User: The target is a DUF3842 family protein from Clostridia.

Target sequence: MKDKKLIVVIDAQGGGLGKALVEKLKGKISDAGILALGTNAVATSAMKKAGADQYATGENAIIFNAGRADIIVGGIGIISANSMMGEITPKIAETVSSSSAMKVLIPVGKCNICIPGTEKYSLQELIDMAVKNITDFLNKSEGCDLL

Starting minibinder sequence: SEILRKADEADTSESRARFAEELYAYGAKQPRGGRLLQLYALDLMPGADYFRDETLDDAGFKRFFDRYARHIREVLA

Expert: Every structure here, and every gain, loss or lack of change in binding, is computed rather than measured.

User: Does the binder mutation Y50F strengthen its hold on the target?

Expert: No, predicted binding gets weaker. Tyr50, in binder helix 3, rests against target Ala41, Val42 and Ser45. Phenylalanine keeps the ring and drops the hydroxyl, but the mutant cannot be placed reliably on the target, so the cause is unclear. The starting design remains the incumbent.

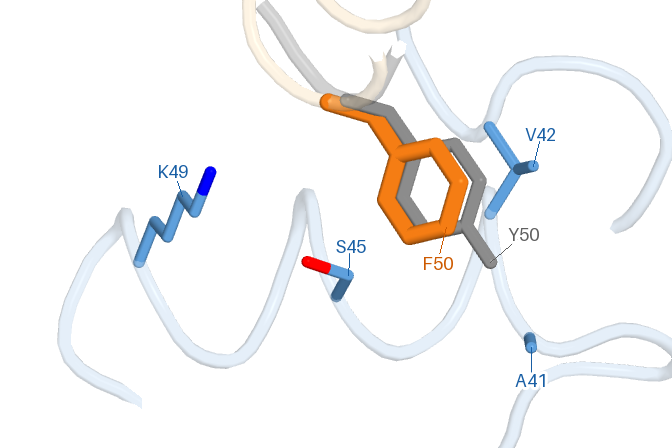
Y50F beside target Ala41, Val42, Ser45 and Lys49, with the old side chain gray, the new one orange and target residues blue. Each close-up shows one of several predicted models, with close polar atoms joined by dashes; the text counts only contacts that most of the models share.

User: Characterise the binding outcome of L42D.

Expert: Impaired binding is predicted. Both side chains touch target Gly16 from helix 3, but aspartate probably pays a price for bringing charge to a spot that suits leucine. Elsewhere, binder Tyr68 gains a hydrogen bond to the target's Gly14 backbone, while binder Glu74 loses its salt bridge to target Lys110.

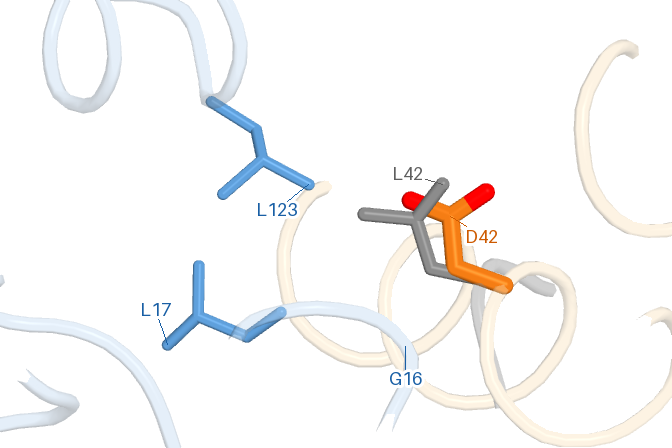
L42D with target Gly16, Leu17 and Leu123.

User: Say what F64H does to the interaction with the target.

Expert: It is expected to loosen the interaction. Phe64, in binder helix 4, lies against target Gly14 and Val42. The smaller, more polar histidine may cover this nonpolar patch poorly, though the mutant's modelled position is too uncertain to tell.

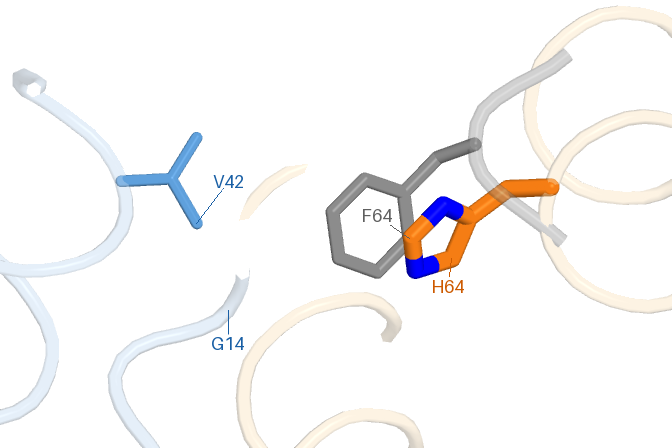
F64H near target Gly14 and Val42.

User: Does D49E improve binding, or is it a liability?

Expert: It greatly improves predicted binding, and this mutant becomes the incumbent. Asp49, in binder helix 3, only grazes target Lys49, whereas glutamate forms a salt bridge with it, plausibly because the extra methylene supplies the reach. Binder Glu54 also gains a hydrogen bond to target Ser45, and binder Asp43 is no longer close to the like charge of target Asp11. In exchange, binder Asp53 gives up its bridge to that lysine, and binder Phe64 leaves target Val42.

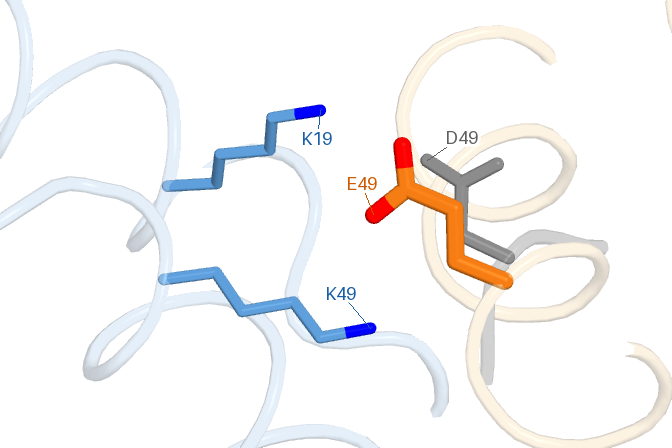
D49E with target Lys19 and Lys49.

User: Do P46A and R63A together strengthen the binder's hold?

Expert: Yes, they strengthen predicted binding, and both join the incumbent. Pro46, in binder helix 3, sits against target Ala46, while its replacement just brushes target Gly14, Gly16, Lys19 and Ala46. Position 63, in helix 4, has no lasting contact either way. Target Lys49 switches from binder Glu49 back to Asp53, and binder Phe51 and Glu54 lose contacts, so the interface offers no clear explanation. Removing proline may steady the helix, but neither mutation can be credited alone.

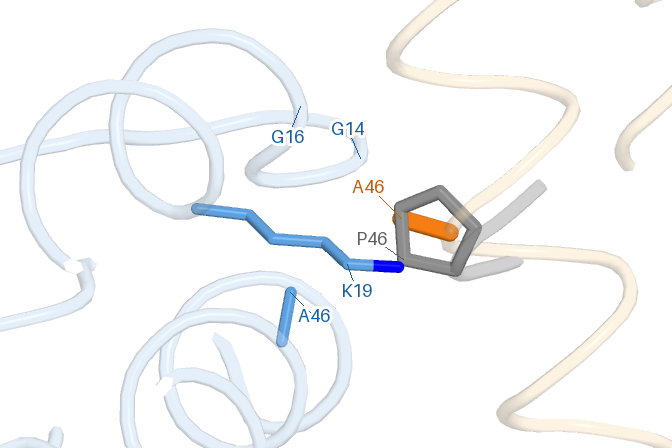
P46A among target Gly14, Gly16, Lys19 and Ala46.

User: Characterise the binding outcome of Y50W.

Expert: Modelled binding is impaired. Tryptophan meets target Ala41, Val42 and Ser45 as tyrosine does, but binder Phe64 loses its hold on target Val42, and binder Arg35 trades a backbone hydrogen bond at target Tyr121 for one at Pro107. The larger ring may nudge the binder out of its seat.

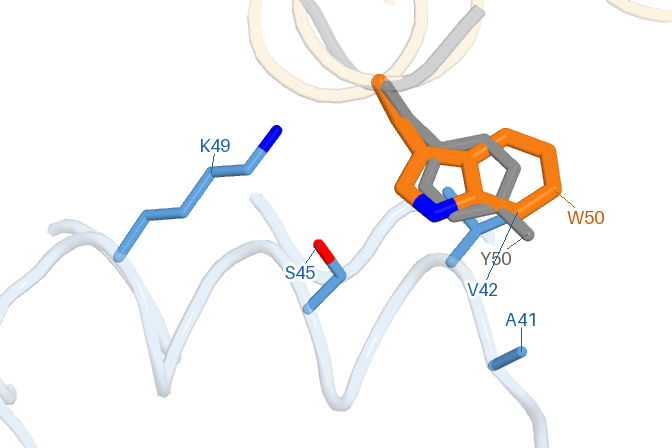
Y50W beside target Ala41, Val42, Ser45 and Lys49.

User: Say what Q38W with D43E does to the interaction.

Expert: The pair loosens it severely in the prediction, leaving no dependable bound arrangement. In the incumbent's helix 3, Gln38 touches target Leu123, and Asp43 hydrogen-bonds to the backbone of target Gly14, Gly15 and Gly16. Such glycine-rich loops can cradle a carboxylate with their amide groups. A longer acid could upset that fit, or the bulky tryptophan could be responsible.

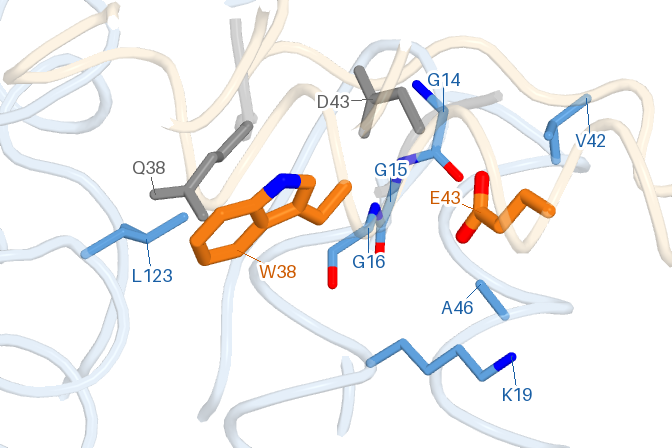
Q38W and D43E laid onto the earlier design's pose, with target Gly14, Gly15, Gly16 and Leu123.

User: Does Q38M with D43T improve binding, or is it a liability?

Expert: It's a major predicted liability, and how this mutant sits is also uncertain. Methionine is a reasonable neighbour for target Leu123, whereas threonine removes the carboxylate held by the glycine loop. That casts suspicion on D43T without isolating it.

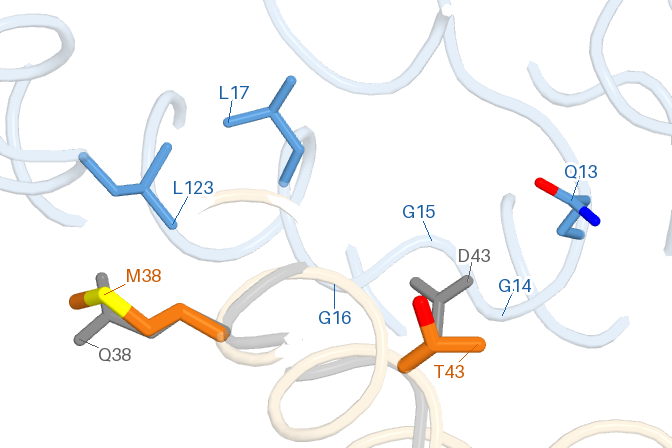
Q38M and D43T overlaid on the earlier design's pose, with target Gln13 through Leu17 and Leu123.

User: Do D53Y and F64V strengthen the hold on the target?

Expert: No, computed binding gets weaker. In helix 3, tyrosine replaces Asp53's salt bridge to target Lys49 with a glancing touch. Valine at 64 seems too short to reach target Gly14 and Val42. New contacts elsewhere, including binder Tyr24 against target Gln124, apparently do not compensate.

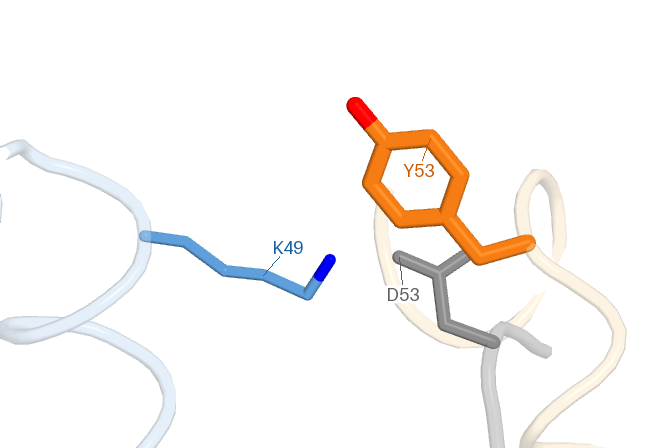
D53Y next to target Lys49.

User: Characterise the binding outcome of Y68F with H71L.

Expert: Improved binding is predicted, and both helix 4 mutations enter the incumbent. Binder Phe68 gives up tyrosine's hydrogen bond to the target's Gly14 backbone and only skims Gln13 and Gly14 there. Binder Leu71 leans on target Met85 as histidine does, and may be a better hydrophobic partner for it. Binder Glu49, Phe51 and Glu54 also regain their contacts with target Lys49, Val42 and Ser45, respectively, as binder Asp53 releases the lysine. Either mutation could be behind the gain.

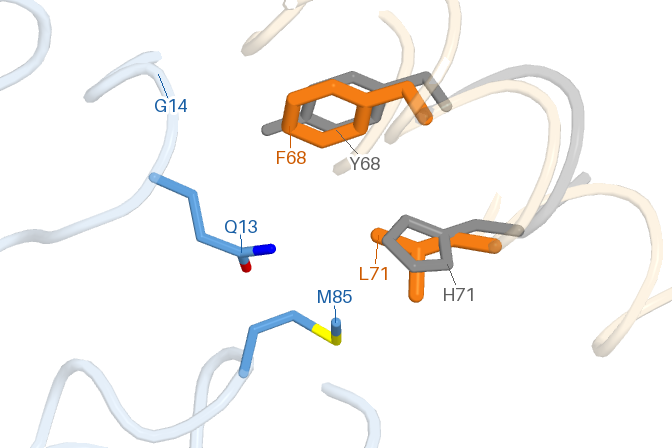
Y68F and H71L with target Gln13, Gly14 and Met85.

User: Say what E49L with Y50R does to the interaction.

Expert: It sharply loosens the modelled interaction. Binder Glu49 forms salt bridges with target Lys19 and Lys49, while leucine merely rests against the former. Arginine at 50 keeps target Val42 but loses Ala41 and Ser45. Removing an acid and adding a positive charge near these lysines is probably unfavorable, as is losing the ring's coverage.

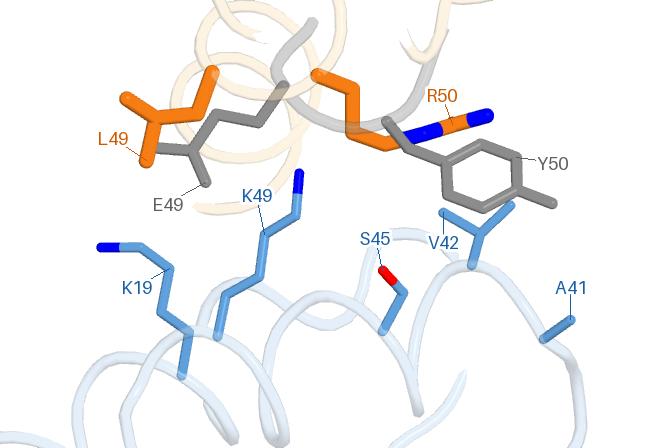
E49L and Y50R with target Lys19, Ala41, Val42, Ser45 and Lys49.

User: Does D43E with E74S improve binding, or is it a liability?

Expert: It's a large liability by this estimate. Binder Glu43 keeps the hydrogen bonds to the glycine loop and adds one to the target's Leu17 backbone, still near target Asp11. Serine at 74, in helix 4, loses the salt bridge to target Lys110. Binder Leu39 and Phe51 also slip off target Leu123 and Val42, respectively. The longer acid may displace helix 3, but the missing bridge could matter too.

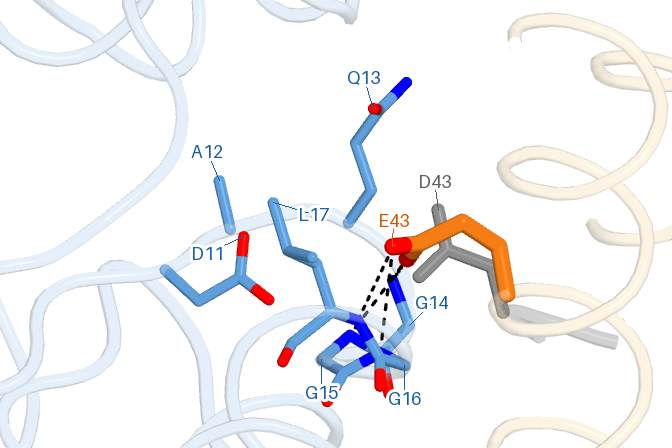
D43E with target residues Asp11 through Leu17.

User: Does F51Y strengthen the binder's hold?

Expert: No, predicted binding stays roughly where it was, and the incumbent keeps Phe51. Either ring reaches from helix 3 to target Val42, and the added hydroxyl finds no partner on the target.

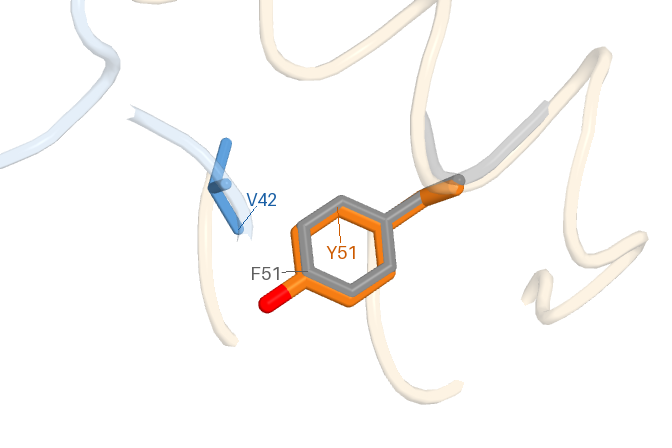
F51Y beside target Val42.

User: Characterise the binding outcome of E49D with Y50F.

Expert: Computed binding is essentially unchanged, so neither is kept. Binder Asp49 bridges to target Lys19 but no longer to Lys49, and binder Phe50 retains tyrosine's packing. A new salt bridge between binder Arg67 and target Glu87 may offset the loss. Given the earlier results for D49E and Y50F, preferences at these positions seem to depend on the surrounding sequence.

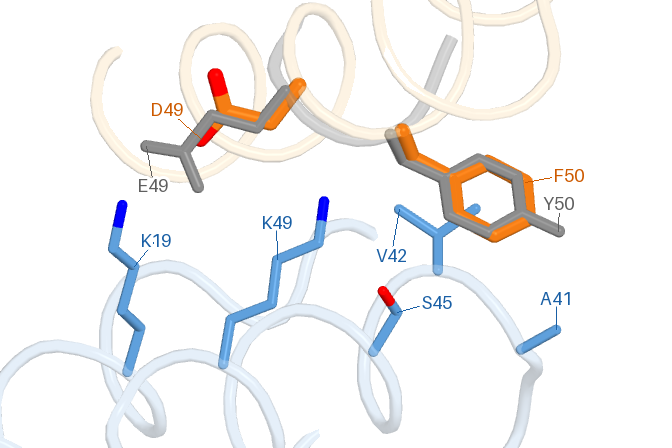
E49D and Y50F with target Lys19, Ala41, Val42, Ser45 and Lys49.

User: Say what L36I does to the interaction.

Expert: Nothing notable; the modelled interaction holds, and the incumbent stays. Both isomers lie against target Gly109 and Lys110 from helix 3, suggesting that this site tolerates either branching pattern.

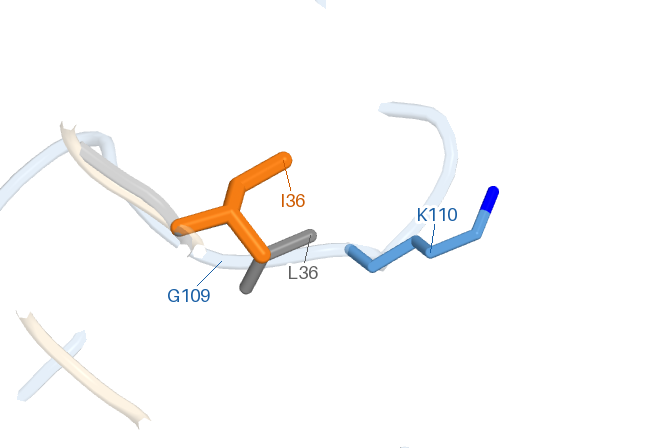
L36I near target Gly109 and Lys110.

User: Does F64Y improve binding, or is it a liability?

Expert: It's a predicted liability. Tyrosine gains a hydrogen bond to the target's Gly14 backbone but loses phenylalanine's packing against target Gly14 and Val42. Making room for the hydroxyl probably costs more than the bond returns.

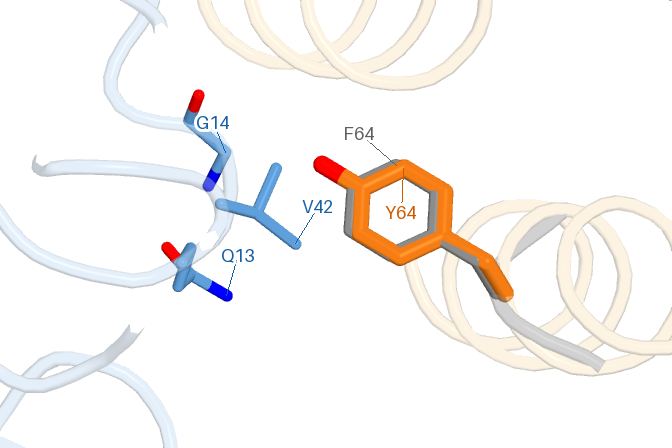
F64Y with target Gln13, Gly14 and Val42.

User: Do Q38R and F51I strengthen the hold on the target?

Expert: No, expected binding gets much weaker. Binder Arg38 still touches target Leu123, but isoleucine at 51 loses the ring's contact with target Val42. Binder Leu36 and Leu39 also part from target Lys110 and Leu123, respectively, and target Lys49 swaps binder Glu49 for Asp53. The disturbance is widespread and cannot be pinned on one mutation.

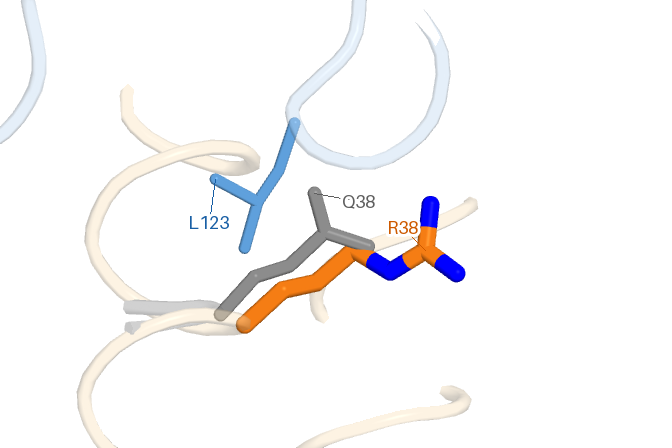
Q38R beside target Leu123.

User: Which design comes out best overall?

Expert: The incumbent carrying P46A, D49E, R63A, Y68F and H71L. It is predicted to bind far better than the start, and its interface is modelled with confidence.

Its sequence is: SEILRKADEADTSESRARFAEELYAYGAKQPRGGRLLQLYALDLMAGAEYFRDETLDDAGFKAFFDRFARLIREVLA

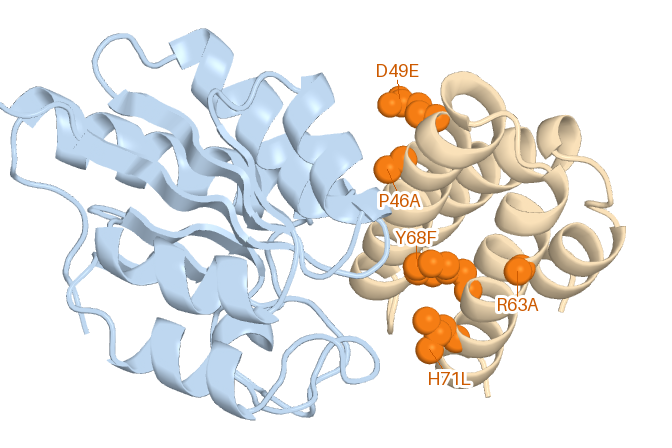
The whole final complex, with the target pale blue, the binder pale orange and side chains that differ from the start as orange spheres.

User: What does this target want from a binder?

Expert: The predictions favor well-placed acids on the binder, surrounded by nonpolar packing. Binder Asp43 engages the target's glycine loop despite the nearby target Asp11. Every mutant replacing it fares far worse, although each carries another mutation. Binder Glu49 reaches target Lys19 and Lys49, binder Glu54 meets target Ser45 and Lys49, and binder Glu74 pairs with target Lys110. Glutamate is the safer choice at 49, though aspartate is tolerated in one combination.

Around target Val42, the predictions favor binder rings: tyrosine at 50, with phenylalanine acceptable in some settings, phenylalanine or tyrosine at 51, and phenylalanine at 64. The binder's Leu39, Leu42 and leucine or isoleucine at 36 extend the packing, while its Gln38 touches target Leu123 and its Arg35 bonds to the backbone of target Thr118 and Tyr121. Binder Ala46 with Ala63, and Phe68 with Leu71, are supported only as pairs.

The models argue against aspartate at binder position 42, tryptophan at 50, smaller or more polar residues at 64, and combinations that strip acids away from the target's lysines. An added hydrogen bond is no guarantee of better predicted binding when it comes at the cost of packing.